# Fitting a small helical binder to a bacterial DUF3010 protein

A phenylalanine sits in a loop of our target, a bacterial DUF3010 domain-containing protein, offering a greasy ring in a site that is otherwise largely polar and charged. Facing it is a minibinder of 85 residues.

Target sequence: MNICGIELKANQTILAVQIDGEYKDLKTKKITLEDDEKQESIRSYCNDLLVFLTQNDIEQVYIKKRAKKGNFAGGAVTFKMESLIQLNPKCTVDLVSAQAMGSFERKNSIEYPEALNKYQEQAYLTILTSK

Starting binder: DEAAKLRALRRLARRLRRYMRAGDRAGALRIAKRMAASGIKDPKYLRLINAFIAALESPSASEEELYEGYDAVRDIVDDLEEELQ

Backbone model:
């Protein structure tokens, strides 16, 4: 059971992979959409994403949900990446709300793996929240 | 000096996280106000912190809005750390 958690931040897709309940310390921890206004850049991002999902036999993706409206709405590029991830032909994608993640943190004592970088913690938390 | 300011801001962010995890809105509000007063100059970041303060003060703000605001404020500290390096 190969699961990928994702946090979308600025123009970066931050990745954390769990295989059979354990964090897998992969080399690739981010995929960048270099220029969301250039078709070739978008195609390159999609190809990098598909290669990553295929190479690691990912079956399920969780993405931290961003608000579309209001004072805390996510940046436009993050929603472009979100939809491009949802279009992938390989695996299932579900969104995880900030409230669900916060509630999970409130109710659980979480000890993140040593090999997990701090900037990956939100991505990994999407997986933990969804179990 | 900038490093010292950032260390102080990181300490505030850790306290904010603790209050948010405890469901303590009054504590979170006190910390958010200290973050707004901490010397952050970028008006984009100040707008986000002030929006979070307003959400914490609002009796009608939803739990989802409060967590979205907290998340935005946490991102500010991470962004400032990256900019310094």
């Amino acid at each position: 059971m190969n699961i990928c958690g994702i946090e979308l931040k600025a123009n970066q897709t931050i990745l954390a992979v769990q295989i059979d309940g354990e964090y897998k310390d992969l080399k690739t921890k981010k995929i960048t959409l270099e220029d969301d206004e250039k078709q070739e850049s978008i195609r390159s991002y999609c190809n990098d994403l598909l290669v990553f999902l295929t190479q690691n036999d990912i079956e399920q993706v969780y993405i931290k949900k961003r608000a579309k409206k209001g004072n805390f709405a996510g940046g436009a590029v993050t929603f472009k990446m979100e939809s491009l991830i949802q279009l992938n032909p390989k695996c299932t994608v579900d969104l995880v709300s900030a409230q669900a993640m916060g509630s999970f943190e409130r109710k659980n004592s979480i000890e993140y793996p040593e090999a997990l970088n701090k900037y990956q913690e939100q991505a990994y938390l999407t997986i933990l929240t969804s179990k | 000096d900038e490093a010292a300011k950032l260390r102080a801001l990181r300490r505030l962010a850790r306290r904010l996280r603790r209050y948010m995890r405890a469901g303590d809105r009054a504590g979170a509000l006190r910390i958010a106000k200290r973050m707004a007063a901490s010397g952050i100059k970028d008006p984009k970041y100040l707008r986000l912190i002030n929006a979070f303060i307003a959400a914490l003060e609002s009796p009608s703000a939803s739990e989802e809005e409060l967590y979205e605001g907290y998340d935005a404020v946490r991102d500010i500290v991470d962004d400032l750390e990256e900019e310094l390096q």

Every structure and binding outcome here comes from computation, with nothing measured in the lab.

At the start, the binder's helices 3 and 4 meet that ring, Phe72. Helix 4 also lies against target Ala98, Gln99 and Gly102, and presents aspartates to target Lys9, Lys64 and Arg66. At each step, a script makes substitutions in the incumbent, the best design so far, which is replaced only when a variant ranks better.

## 1. What does asparagine in place of Asp75 do?

Asp75, on binder helix 4, forms salt bridges with target Lys9 and Arg66 but lies near the like-charged Glu7. Predicted binding is about the same, so the incumbent stays. Asparagine hydrogen-bonds to Lys9, while binder Asp71 and Asp79 lose their bridges to Arg66 and Lys9, respectively. Reduced repulsion may offset the lost attraction.

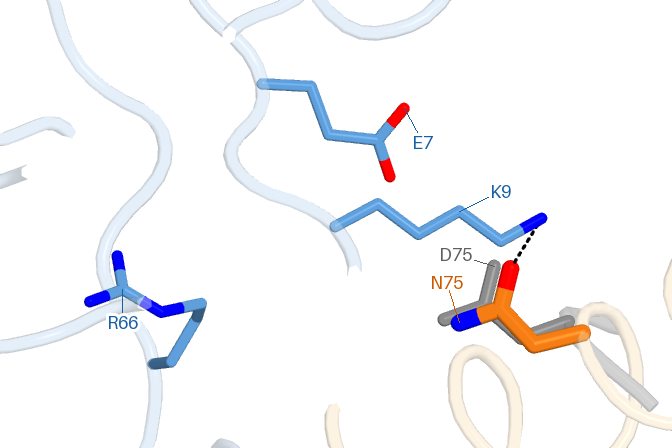
Asparagine in place of Asp75 near target Glu7, Lys9 and Arg66, with the old side chain gray, the new one orange and target residues blue. Dashes in these pictures mark polar contacts in a single prediction; the text counts only contacts that most of the models share.

## 2. What about tyrosine in place of Phe52 and threonine in place of Tyr67?

Phe52, on helix 3, touches target Phe72, and Tyr67, on helix 4, covers target Ala98, Gln99 and Gly102. The pair ranks about level with the incumbent and is set aside. Tyr52 still meets the ring, while Thr67 reaches only Ala98. Broad coverage here may be dispensable, unless the two changes offset each other.

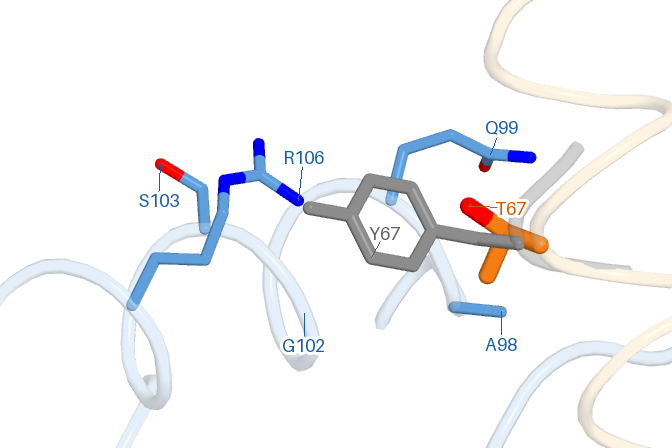
Threonine in place of Tyr67, with target Ala98, Gln99, Gly102, Ser103 and Arg106.

## 3. How does valine in place of Ala55 fare?

Ala55, on helix 3, has no consistent contact with the target. Valine is predicted to strengthen binding and is carried forward. Its branched side chain reaches target Phe72, as binder Ala72 now does too. Binder Phe52 and Glu65 slip off the ring, and Arg17 loses its bridge to target Glu105. A snugger nonpolar fit around the ring probably outweighs those losses.

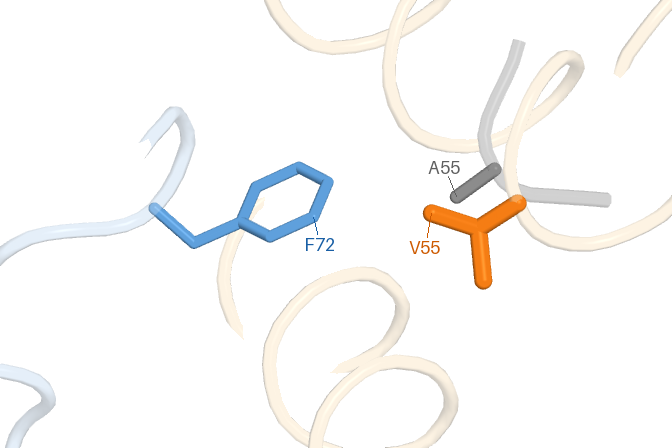
Valine in place of Ala55, beside target Phe72.

## 4. What happens with tyrosine in place of both Ala51 and Ala72?

Binder Ala51, on helix 3, rests against target Asn71 and Phe72, and binder Ala72, on helix 4, touches the same ring. Predicted binding is far weaker, and the alanines stay. The variant cannot be placed reliably on the target, so its contacts are unknown. Bulky tyrosines plausibly crowd out the loop, though neither can be blamed individually.

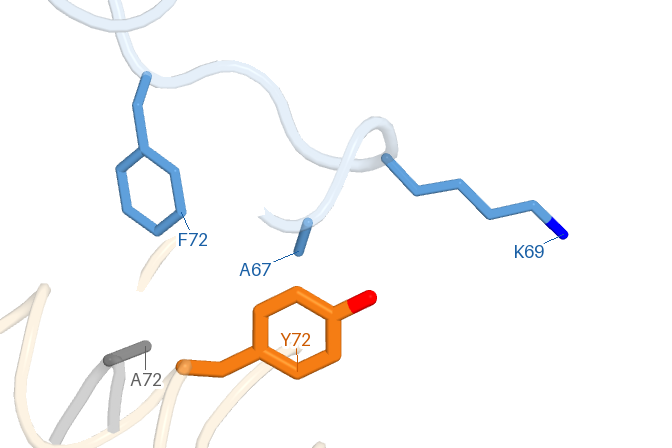
Tyrosine in place of binder Ala72, with target Ala67, Lys69 and Phe72.

## 5. What comes of lysine in place of Arg17 and methionine in place of Gly69?

Arg17, on helix 1, now only grazes target Glu105, and Gly69, on helix 4, just brushes target Phe72. The variant ranks far worse and is dropped. No trustworthy arrangement of the complex emerges. Since lysine preserves the charge, a methionine with too little room beside the ring is the likelier culprit, but it is never tested alone.

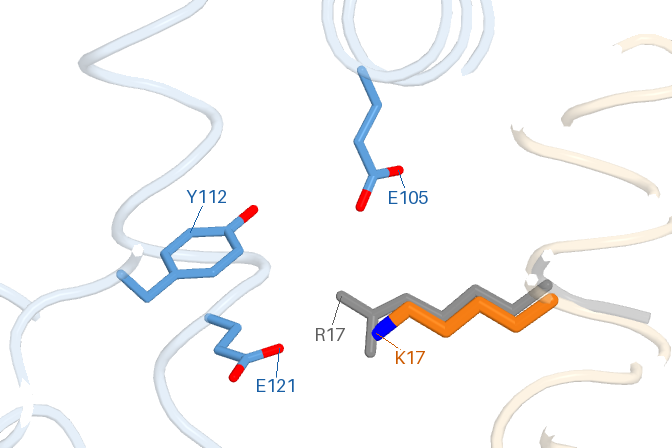
Lysine in place of Arg17, with target Glu105, Tyr112 and Glu121.

## 6. Does tyrosine in place of Arg17 matter?

Binder Arg17 still makes only glancing contact with target Glu105. Predicted binding hardly moves, and arginine stays. Tyrosine grazes the same glutamate, while binder Arg10 comes near the like-charged target Lys118. Position 17 apparently does not need a positive charge, which adds to the suspicion about methionine in the previous step.

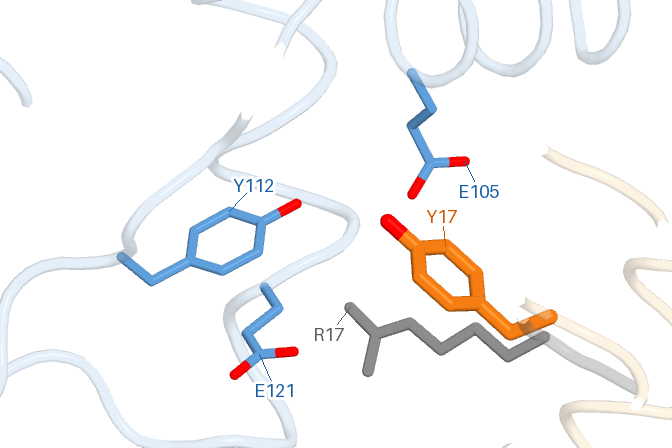
Tyrosine in place of Arg17, with target Glu105, Tyr112 and Glu121.

## 7. What does histidine in place of Leu48 change?

Leu48, on helix 3, sits at the fringe of target Asn71 and Phe72. The variant ranks about the same and is not kept. Histidine remains just as peripheral. Binder Asp71 and Asp75 both lose their salt bridges to target Arg66, suggesting that those pairings contribute little.

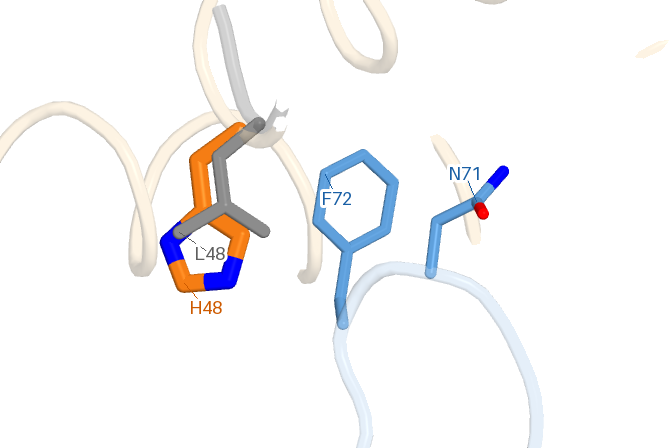
Histidine in place of Leu48, near target Asn71 and Phe72.

## 8. How does proline in place of Ala51 fare?

Ala51 lies on helix 3, against target Asn71 and Phe72. Predicted binding is stronger, and proline joins the incumbent. It touches the same residues, while binder Phe52 returns to the ring and Asp75 settles against target Lys9. Binder Glu68 leaves the ring, and the bridges to target Arg66 disappear. Proline often disrupts helices, but here its compact, rigid shape may position helix 3 more favorably against the loop.

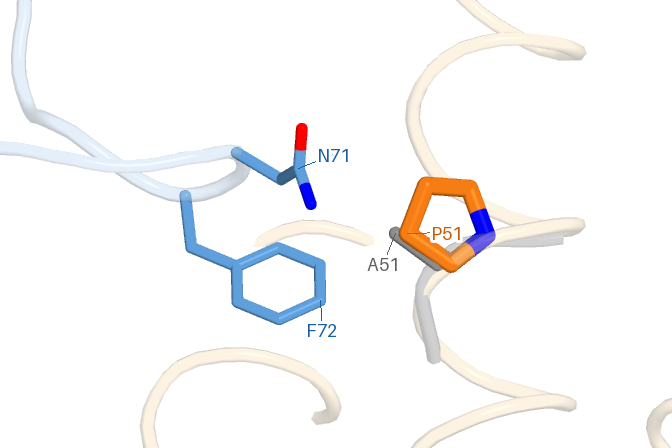
Proline in place of Ala51, beside target Asn71 and Phe72.

## 9. What about glutamine in place of Glu68?

Glu68, on helix 4, currently leans on target Ala67. Predicted binding is essentially unchanged, so glutamate remains. Glutamine touches both Ala67 and Phe72, and binder Glu64 gains hydrogen bonds to the target backbone at Ala98 and Gln99. Binder Asp75, however, loses its bridge to target Lys9, so the gains and losses may cancel.

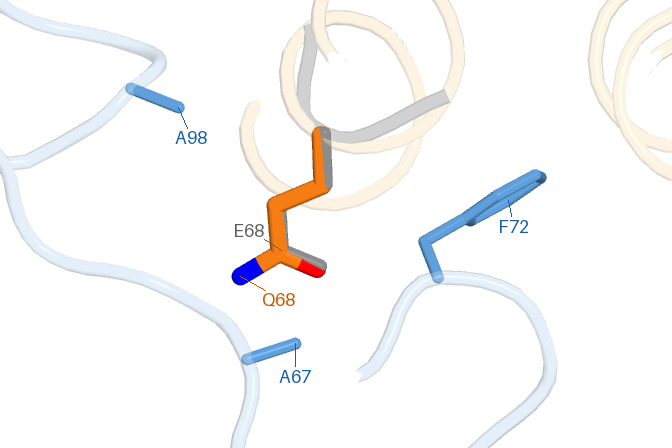
Glutamine in place of Glu68, with target Ala67, Phe72 and Ala98.

## 10. What follows from phenylalanine in place of Met20 and aspartate in place of Glu81?

Met20, on helix 1, scarcely reaches target Arg106, and Glu81, on helix 4, has no lasting target partner. Together the substitutions are expected to hurt and are discarded. Phe20 stays marginal, while Asp81 gains a bridge to target Lys118. Among other shifts, binder Val55 comes off target Phe72 and Asp75 stops packing against target Lys9, which may cost more than the new bridge provides.

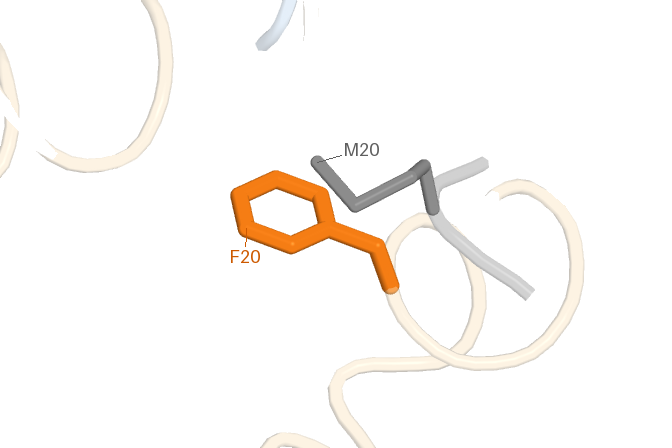
Phenylalanine in place of Met20, with no target residue close enough to draw.

## 11. Does leucine in place of Lys5 matter?

Lys5, on helix 1, makes no regular contact with the target. Leucine is predicted to weaken binding, so lysine stays. The leucine makes no contact either, leaving no direct explanation. An indirect effect is possible: although some contacts form elsewhere, binder Arg74 loses a salt bridge to target Glu7, and Asp75 loses its packing against target Lys9.

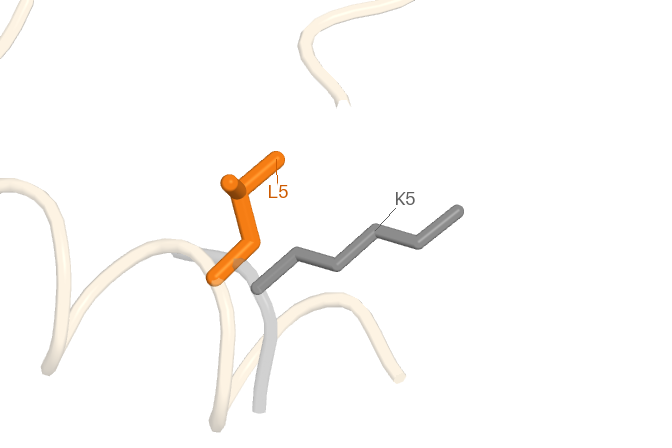
Leucine in place of Lys5, with no target residue near enough to show.

## 12. What do leucine in place of Glu65 and glutamate in place of Asp78 do?

Both sit on helix 4, where Glu65 now only skims target Phe72 and Asp78 hardly reaches target Lys9. The pair ranks better and becomes the incumbent. Leu65 nestles against the ring, binder Glu68 rejoins it, and Glu78 forms a salt bridge with Lys9. Leucine should suit an aromatic neighbor, and glutamate reaches farther than aspartate, so either or both could be responsible.

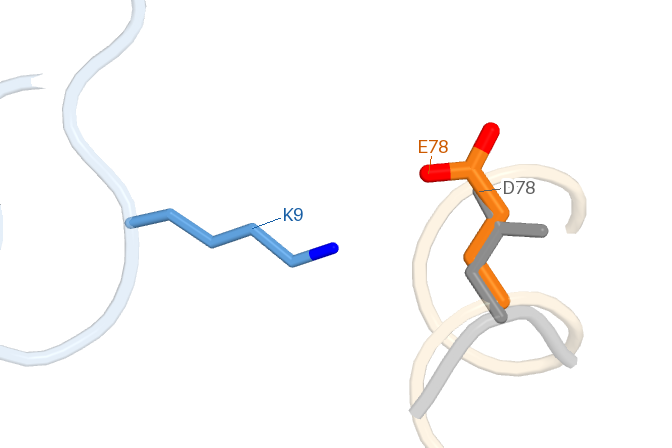
Glutamate in place of Asp78, beside target Lys9.

## 13. What happens with alanine in place of Pro51?

Pro51 contacts target Asn71 and Phe72, and this substitution restores the binder's original residue. Predicted binding is weaker, so proline is retained. Alanine touches the same residues, but binder Arg74 trades its bridge to target Glu7 for a hydrogen bond to target Gln122, and Asp75 no longer packs against target Lys9. This supports the idea that proline influences how the whole binder sits.

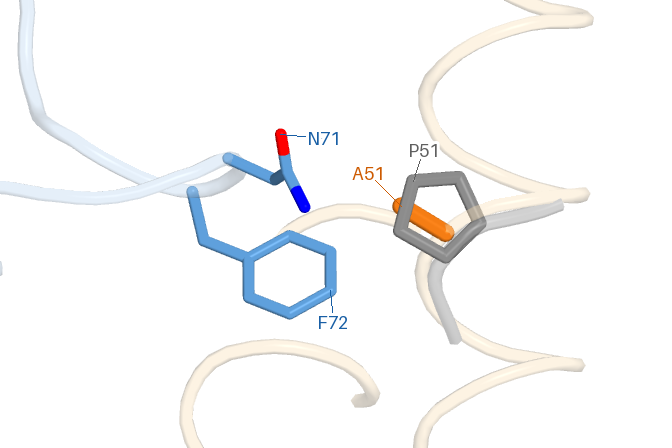
Alanine in place of Pro51, beside target Asn71 and Phe72.

## 14. How do arginine in place of Ala3 and leucine in place of Glu63 fare?

Ala3, on helix 1, is off the interface, while Glu63, on helix 4, touches and hydrogen-bonds to target Gln99. The ranking barely shifts, and neither substitution is kept. Arg3 finds no partner, and Leu63 keeps the packing without the hydrogen bond. Binder Glu78 also loses its bridge to target Lys9, hinting that neither polar link is essential.

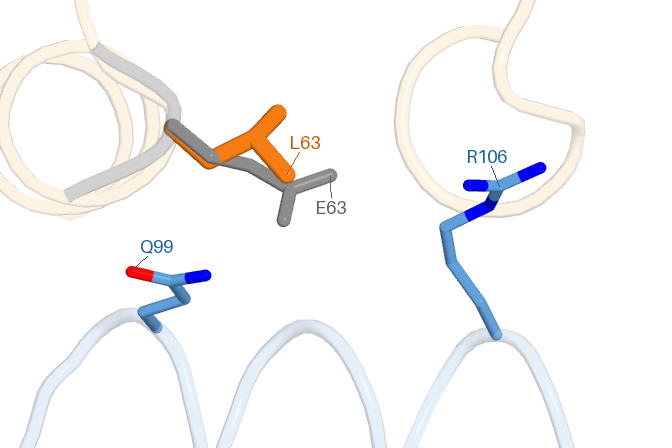
Leucine in place of Glu63, with target Gln99 and Arg106.

## 15. What about alanine in place of both Glu68 and Arg74?

On helix 4, Glu68 lies against target Ala67 and Phe72. Arg74 bridges to target Glu7 and touches Gln122, though it sits near the target's positive Lys64. This variant ranks far worse and is rejected. Ala68 keeps only Phe72, Ala74 loses touch with the target, and binder Asp79 gives up its bridge to Lys9. New polar links to target Arg106 and Glu121 do not compensate. Losing arginine may be the main cost, but the two effects are not separated.

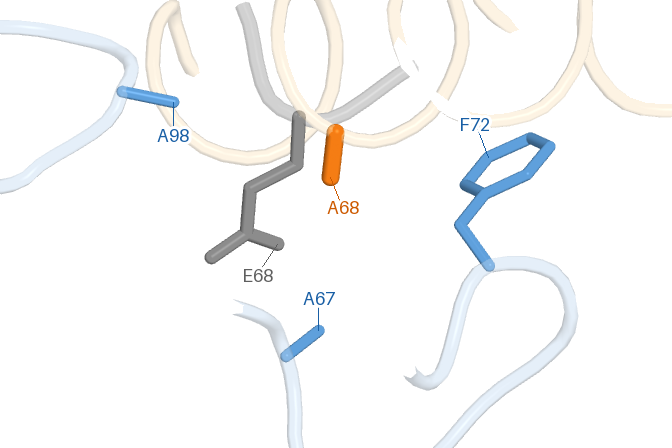
Alanine in place of Glu68, with target Ala67, Phe72 and Ala98.

## 16. What comes of aspartate in place of Glu68 and glutamate in place of Asp75?

Binder Glu68 touches target Ala67 and Phe72, while Asp75 pairs with target Lys9, close to Glu7. Predicted binding holds roughly steady, and the incumbent stands. Asp68 keeps only Phe72. Glu75 touches Lys9 without a salt bridge, but binder Glu82 forms one, perhaps compensating. Contact with Ala67 looks expendable, which points further toward Arg74 in the previous step.

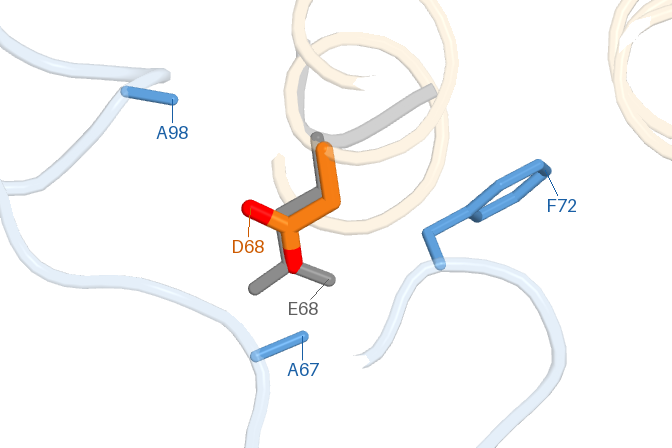
Aspartate in place of Glu68, with target Ala67, Phe72 and Ala98.

## 17. What does leucine in place of Glu82 change?

In the incumbent, Glu82 sits near the end of helix 4 with no stable target contact. Leucine is expected neither to help nor to hurt appreciably, and is not adopted. It also stays clear of the target, which probably explains the result, although binder Arg21 gains a bridge to target Glu105.

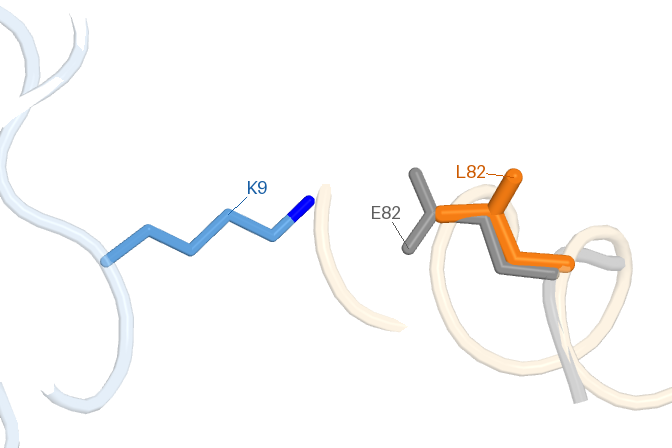
Leucine in place of Glu82, with target Lys9.

## What this target wants from a binder

The best design comes from step 12. It carries proline in place of Ala51, valine in place of Ala55, leucine in place of Glu65 and glutamate in place of Asp78. It ranks far better than the start, and its interface is predicted with confidence.

Final binder: DEAAKLRALRRLARRLRRYMRAGDRAGALRIAKRMAASGIKDPKYLRLINPFIAVLESPSASEELLYEGYDAVRDIVEDLEEELQ

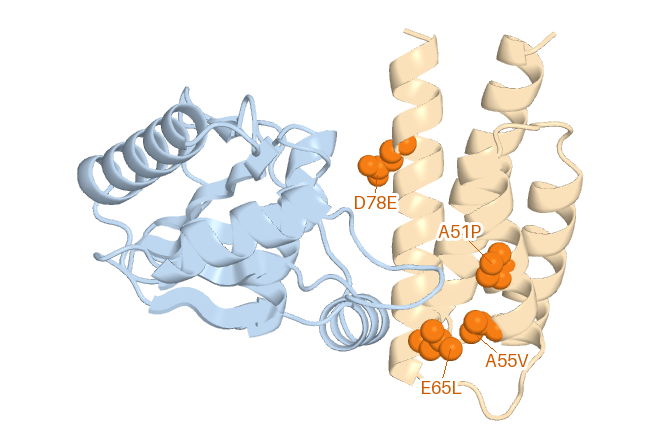
The whole final complex, with the target pale blue, the binder pale orange and side chains that differ from the start as orange spheres.

The predictions favor a close-fitting, largely nonpolar pocket around target Phe72. Binder Pro51, Phe52 and Val55 line it from helix 3, and Leu65, Glu68 and Ala72 from helix 4. Rigid proline at 51 and compact valine at 55 have the clearest support, since each is tested alone. Positions 69 and 72 seem best kept small, though that evidence comes from paired substitutions.

Along helix 4, the predictions favor complementary charges: Arg74 for target Glu7, Asp71 for target Lys64, and acidic residues at 75, 78 and 79 around target Lys9. Individual bridges to Lys9 appear replaceable, whereas every variant that loses the bridge from Arg74 to Glu7 ranks worse.

Binder positions 17, 48, 63, 67 and 82 appear more forgiving. The changes to avoid, as far as the predictions show, are crowding the Phe72 pocket with bulky side chains, trimming Glu68 and Arg74 together, and adding hydrophobic residues away from the interface, which brings no predicted gain here and sometimes a loss.